# Reading mutations in a minibinder against a DUF4065 protein

The target is a DUF4065 domain-containing protein from Rathayibacter, and the sequence shown may be just one domain of it.

Target sequence: MTVSASHLANSFLRRAFADDVPTTPMTLQRLLYVSASEYGKRTGDELLGEAFLAWLYGPVQRGVYDQFRGYRSQPIRTYAKDARGTAFAVHERSHPVLRTVLTDVWSAAKMLPDGMLACALRAPDSAWSTTPQGTRIPAAAVHGDLSYRQLLNL

Its site is largely helical, with loops alongside. It offers nonpolar surface at W55, L56, Y57, M116 and C119, positive charge at R30, R62, R69, R72 and R122, and negative charge at D114.

The binder has 69 residues and meets the site with two helices.

Starting binder: QKKIKLYKFLIDQYKELAKEVAKAKKSKDDGEEEDDLFGALELLKDILDALKKIQVEIVKEKVVEITEQ

In silico complex, binder last:
Amino acid sequence: MTVSASHLANSFLRRAFADDVPTTPMTLQRLLYVSASEYGKRTGDELLGEAFLAWLYGPVQRGVYDQFRGYRSQPIRTYAKDARGTAFAVHERSHPVLRTVLTDVWSAAKMLPDGMLACALRAPDSAWSTTPQGTRIPAAAVHGDLSYRQLLNL
Amino acid sequence: QKKIKLYKFLIDQYKELAKEVAKAKKSKDDGEEEDDLFGALELLKDILDALKKIQVEIVKEKVVEITEQ
Repeated sequence: MTVSASHLANSFLRRAFADDVPTTPMTLQRLLYVSASEYGKRTGDELLGEAFLAWLYGPVQRGVYDQFRGYRSQPIRTYAKDARGTAFAVHERSHPVLRTVLTDVWSAAKMLPDGMLACALRAPDSAWSTTPQGTRIPAAAVHGDLSYRQLLNL
Repeated sequence: QKKIKLYKFLIDQYKELAKEVAKAKKSKDDGEEEDDLFGALELLKDILDALKKIQVEIVKEKVVEITEQ
């Protein structure tokens, strides 16, 4: 069962605001990617219904990109909102495996220097590296991607 | 040795990304290509910042090693 990419993004932004950790659109994309990869490894299921695209700077989920592109390189200050102006996060209490993934990923990544995770996700052993630029990264490749695990101690 | 290996990895990543950026600047822009290029330029800055931090840690470790002898 998949979750909304915007709801997942808001689950990370809630953590970022609570911890006072500046989180840019690019950092957010990397958190989403690692979460989808970890969830797939731990459950065998897809986390997000929309694919990541292989952009020059790394994997990008388009819906979340559209939400936050106006921030450019600046920290995000607001939640993603639906058409009614309401912000939702994932209901973590009813989804304990996903909650654990989010907790593990956030704890590991929040204090890394910017750029380190990005380089891991673009490394020769990454799913990104074998995907033609601008195309979808296959879900199976995302789930098999180990490029970030040593860096994040996962 | 681990920090030196990471430093070299980041150097290689910087060089490869810089080549990709130079190639992308020669193409005609649309909104998404422009945003991707901007993000790539920001990533180059982030890699440089990470390299600086790792270099400082390497120097600090060498200083501690010398003063403890």

Nothing here is measured: every structure and every effect on binding is a computational prediction. Each variant is compared with the parent, the best design up to that point. Mutated positions always belong to the binder.

## L6->F, L17->N and E20->D

Problem: What happens when helix 1 takes L6->F, L17->N and E20->D?

Solution: The predicted effect is strongly negative. In the parent, L6 rests on target M116, L17 on L56 and R122, and E20 on L56. The variant cannot be placed reliably, so its contacts are unknown. Shorter polar side chains may cover L56 poorly, but no mutation can be singled out.

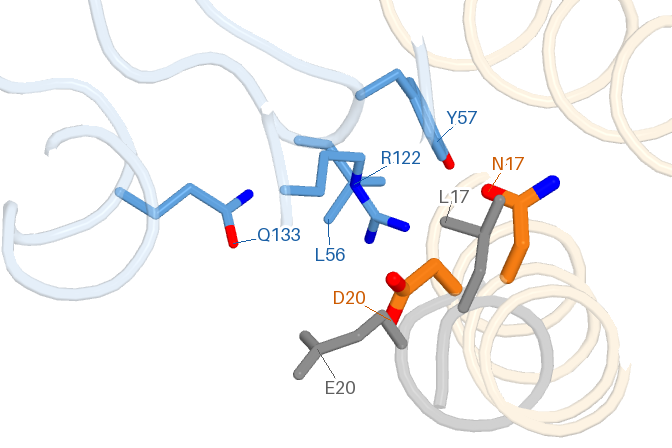
E20->D and L17->N near target L56, Y57 and R122, with old side chains gray, new ones orange and target residues blue. In every panel, a dashed line is a polar contact in that particular model; the text counts only contacts that most of the models share.

## E32->D, D35->F and L43->Q

Problem: How does helix 2 respond to E32->D, D35->F and L43->Q?

Solution: The variant scores below the parent. D32 keeps the salt bridge to target R62, and Q43 adds hydrogen bonds to R30 and the Y57 backbone. F35, however, trades a hydrogen bond to Y65 and a salt bridge to R69 for packing, while binder Q13 loses its hydrogen bond to R122. The losses may outweigh the gains.

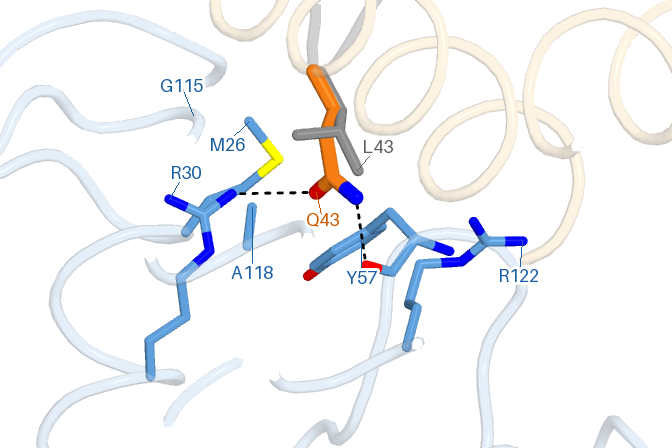
L43->Q among target R30, Y57, A118 and R122.

## F38->D and A40->I

Problem: What follows from F38->D and A40->I in helix 2?

Solution: The modelled interface deteriorates sharply. The parent sets F38 against target R72 and S73, and A40 against L56. No trustworthy pose emerges for the variant. Isoleucine could crowd a space suited to alanine, though that remains a guess.

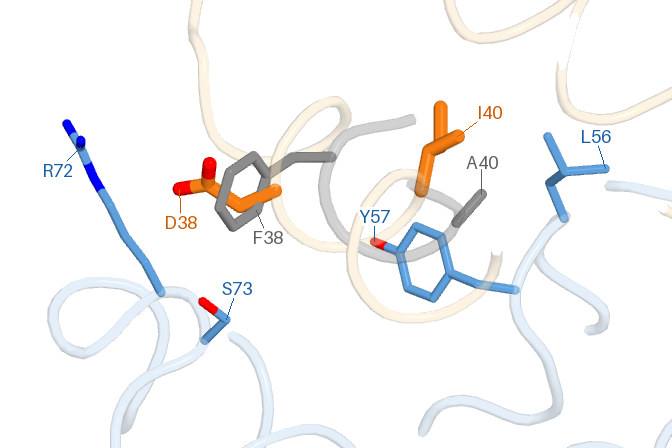
A40->I and F38->D beside target L56, Y57, R72 and S73.

## F38->E and D46->E

Problem: What do two glutamates, F38->E and D46->E, do to helix 2?

Solution: They are predicted to boost binding. Where F38 only packed against target R72 and S73, E38 forms a salt bridge with R72. E46, one carbon longer than aspartate, reaches R30 for another, although it stays near the like-charged D114. Pairing acids with arginines plausibly explains the joint gain. This variant becomes the parent.

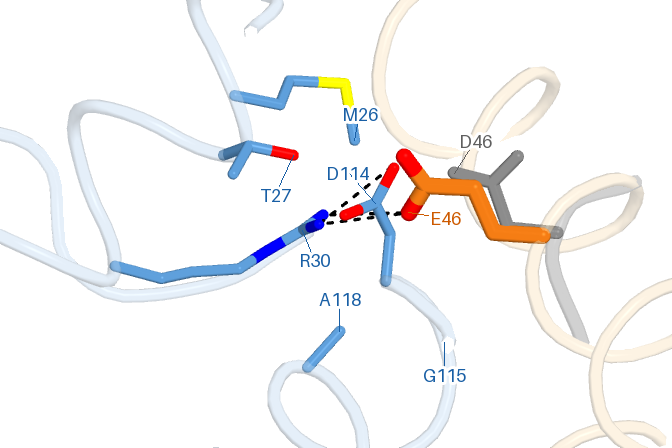
D46->E near target R30 and D114.

## A24->L, L43->E and E46->T

Problem: How does the new parent fare with A24->L, L43->E and E46->T?

Solution: It scores far lower with them. Beforehand, A24 grazes target L56, L43 lies against Y57 and R122, and E46 pairs with R30. Afterward the binder's position is too uncertain to read. Threonine cannot form that salt bridge, and a charge at 43 may suit a packing position badly.

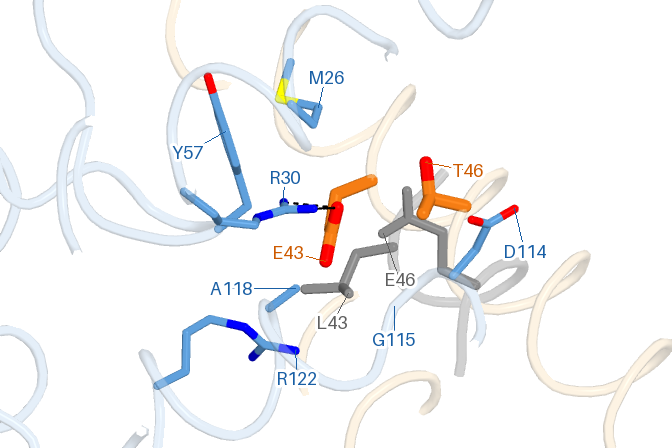
L43->E and E46->T near target R30, Y57, D114 and R122.

## E38->Y and I47->F

Problem: What comes of the aromatic pair E38->Y and I47->F?

Solution: The predicted effect is large and negative. Y38 hardly reaches target R72, so the salt bridge goes with little in return. F47 retains the contact of I47 with C119 and adds G115, but binder L17 leaves L56 and E32 leaves W55. The lost charge pair and shifted packing may both matter.

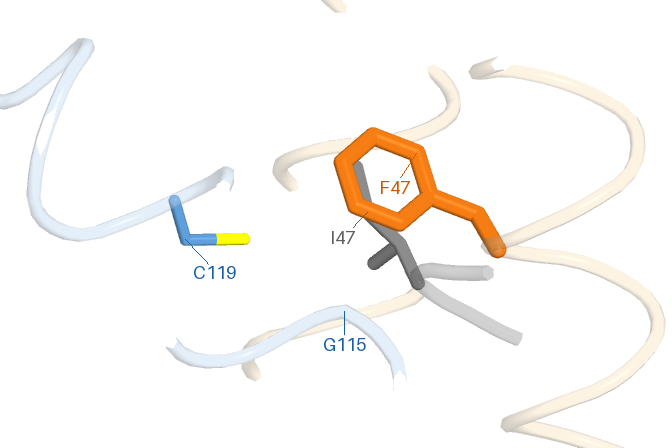
I47->F beside target G115 and C119.

## E32->V, E38->Y and A50->K

Problem: What if E38->Y comes with E32->V and A50->K instead?

Solution: The modelled interface again deteriorates greatly. V32 gives up target W55, Y65 and the R62 salt bridge for L56 and Q133, while Y38 merely packs on R72. K50 touches P113 and M116, where alanine touched G115 and M116. Binder E33 takes over R62, apparently without making up for the removed acids.

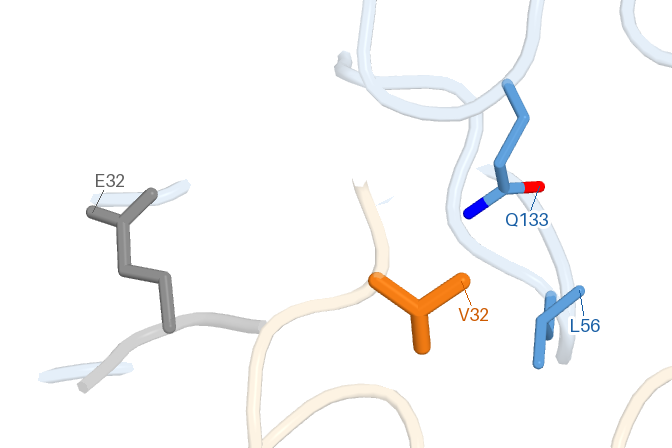
E32->V with target L56 and Q133, the old binder laid onto the new pose.

## L43->F and I47->L

Problem: Both L43->F and I47->L keep helix 2 nonpolar, so what is their effect?

Solution: The pair is predicted to diminish binding. F43 keeps target Y57 and R122 and adds A118, but L47 only brushes C119, where isoleucine packed. Binder F9 also slips off A120 and A123. Shape seems to count here as well as hydrophobicity.

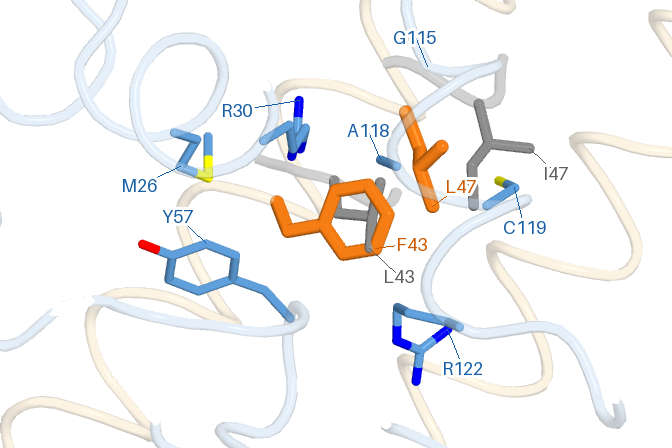
L43->F and I47->L near target Y57, A118, C119 and R122.

## D35->A and E42->D

Problem: What does shortening two side chains, D35->A and E42->D, achieve?

Solution: The variant scores far below the parent. A35 packs on target W55 and Y65, but loses the hydrogen bond to Y65 and the salt bridge to R69. D42 scarcely meets M26 and S73, which glutamate covered. As with F35, removing the acid at 35 is a likely contributor.

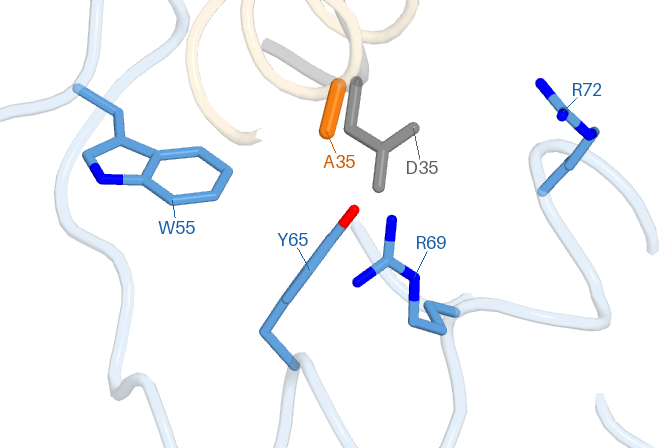
D35->A among target W55, Y65, R69 and R72.

## E38->D and E46->K

Problem: How does the interface take E38->D with the charge reversal E46->K?

Solution: The model shows a steep deterioration. D38 still pairs with target R72, and K46 exchanges the R30 salt bridge for one with D114, relieving a like-charge contact. Yet binder L43 comes away from Y57 and R122. A lysine near R30 may cost more than pairing with D114 returns.

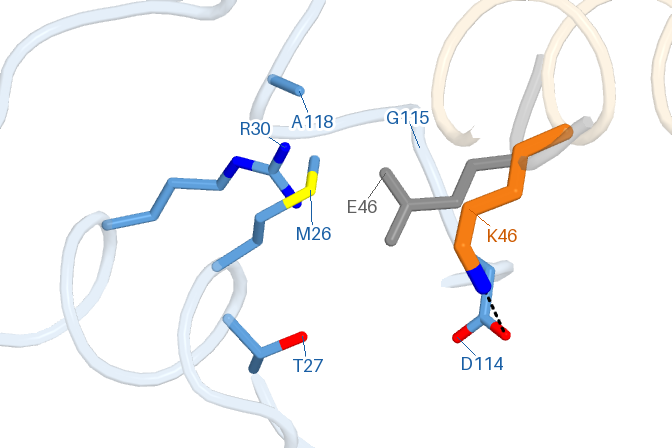
E46->K near target R30, D114 and G115.

## F9->Y, E20->D and E38->Q

Problem: What results from the modest chemical changes F9->Y, E20->D and E38->Q?

Solution: They are predicted to diminish binding substantially. F9 covers target C119, A120 and A123, whereas Y9 keeps only C119, perhaps because its hydroxyl suits that nonpolar patch poorly. D20 swaps packing on L56 for a salt bridge with R122, and neutral Q38 touches R72 without one. Binder L10 and Q13 also lose contacts, suggesting that helix 1 shifts.

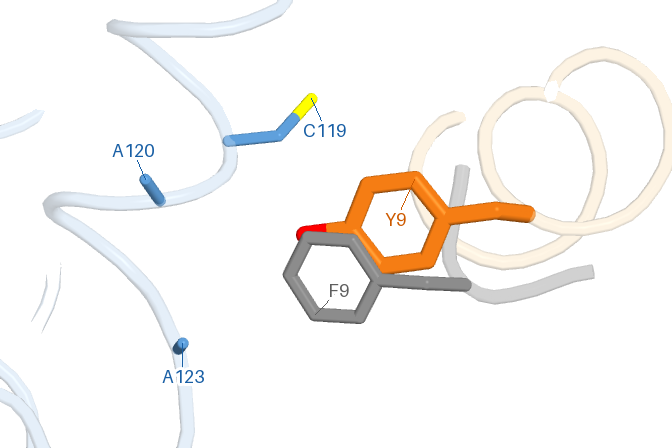
F9->Y beside target C119, A120 and A123.

## I11->V and L44->V

Problem: What do I11->V in helix 1 and L44->V in helix 2 change?

Solution: The predicted effect is negative. Neither position touches the target consistently, before or after, and the only loss is binder E32 leaving Y65. The contacts do little to explain this result, though smaller side chains might loosen the binder's own fold.

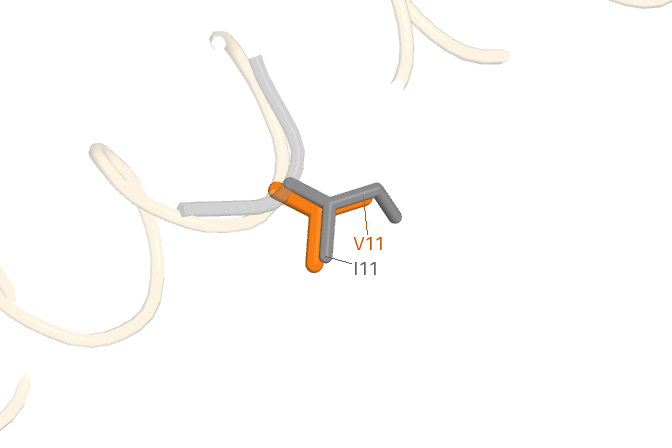
I11->V, with no target residue close enough to draw.

## E38->F and G39->F

Problem: How do neighbouring rings from E38->F and G39->F fare?

Solution: This variant scores below the parent. F39 packs against target M26, Y57 and R72, where glycine made only glancing contact with M26 and Y57. F38 returns to R72 and S73 without a salt bridge. The added packing apparently fails to replace the charge pair.

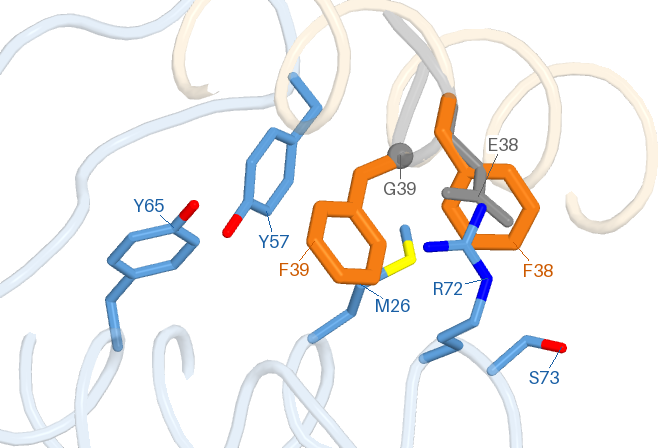
G39->F and E38->F near target M26, Y57, R72 and S73.

## E20->M, E46->R and K53->S

Problem: Where do E20->M, E46->R and K53->S lead?

Solution: The modelled interface deteriorates. M20 extends from target L56 to W128 and Q133, but S53 loses the contact lysine made with P113. Like K46, R46 pairs with D114 in place of R30. Both results hint that R30 is the better partner, although neither isolates position 46.

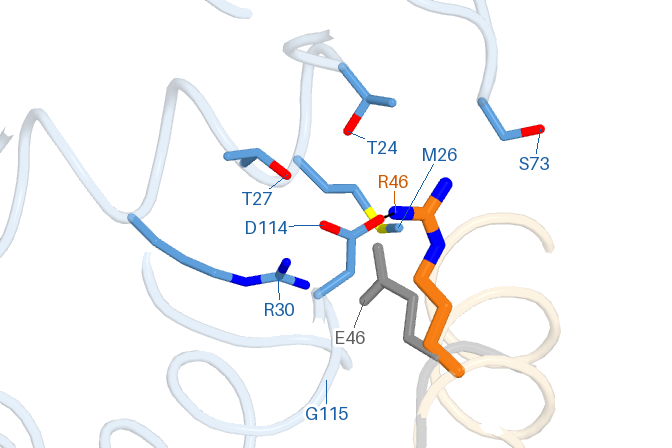
E46->R near target R30 and D114.

## D35->E, D36->I and K53->Y

Problem: What is the effect of D35->E, D36->I and K53->Y along helix 2?

Solution: The predicted effect is positive. E35 preserves the hydrogen bond to target Y65 and the salt bridge to R69. I36 surrenders hydrogen bonds to the L56 and Y57 backbone, but still packs on W55 and L56, now with a nonpolar side chain. Y53 keeps P113 and adds M116. Better hydrophobic matching may explain the gain, and all three mutations pass into the new parent.

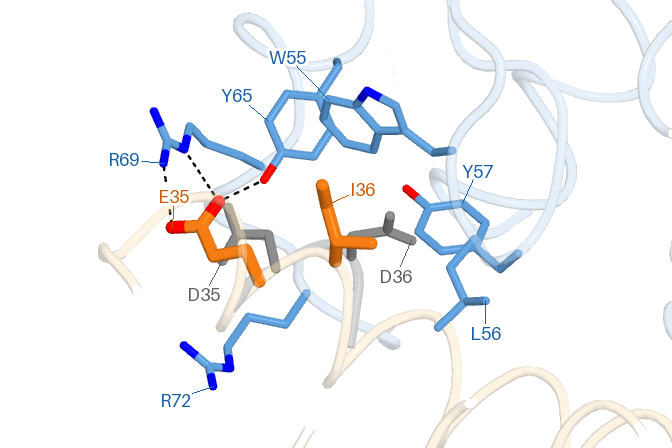
D36->I and D35->E near target W55, L56, Y65 and R69.

## S27->V and E42->N

Problem: What happens with S27->V in the binder's loop and E42->N in helix 2?

Solution: The variant scores about level with the parent, which is kept. Position 27 has no lasting target contact either way, and N42 packs on target M26 and S73 as glutamate does. The charge at 42 therefore appears dispensable.

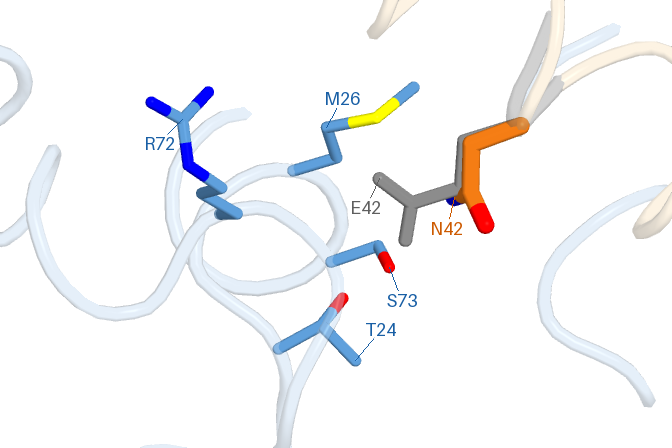
E42->N beside target M26 and S73.

## What this target wants from a binder

The best design carries D35->E, D36->I, F38->E, D46->E and K53->Y. It scores above the starting binder, and its interface is predicted with confidence.

Final binder: QKKIKLYKFLIDQYKELAKEVAKAKKSKDDGEEEEILEGALELLKEILDALKYIQVEIVKEKVVEITEQ

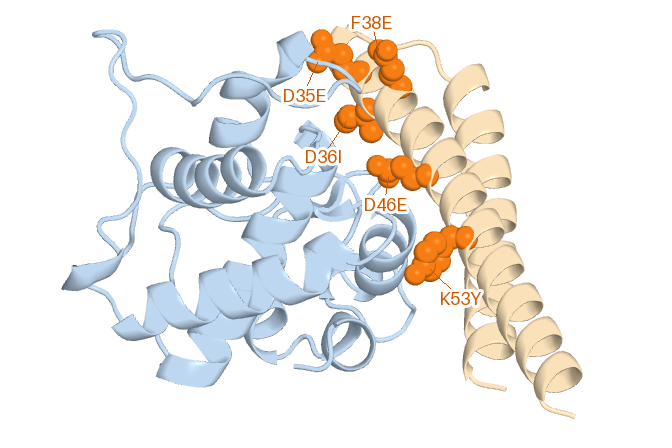
The whole final complex, with the target pale blue, the binder pale orange and side chains that differ from the start as orange spheres.

The predictions favor acids on helix 2 facing the target's arginines: binder E32 with R62, E35 with R69 and Y65, E38 with R72, and E46 with R30. Position 42 accepts glutamate or asparagine against M26 and S73.

They also favor well-fitted nonpolar packing. Binder L17, I36 and A40 cover target L56, with I36 also on W55, and L43 meets Y57 and R122. Binder F9, L10 and I47 gather around C119, while L6, Y53 and I54 rest on M116. Binder Q13 adds a hydrogen bond to R122.

The predictions argue against removing the paired acids, placing a positive charge at 46, reshaping the side chains at 9, 43 and 47, or trimming I11 and L44. Since every variant combines mutations, each preference is an inference about the modelled interface.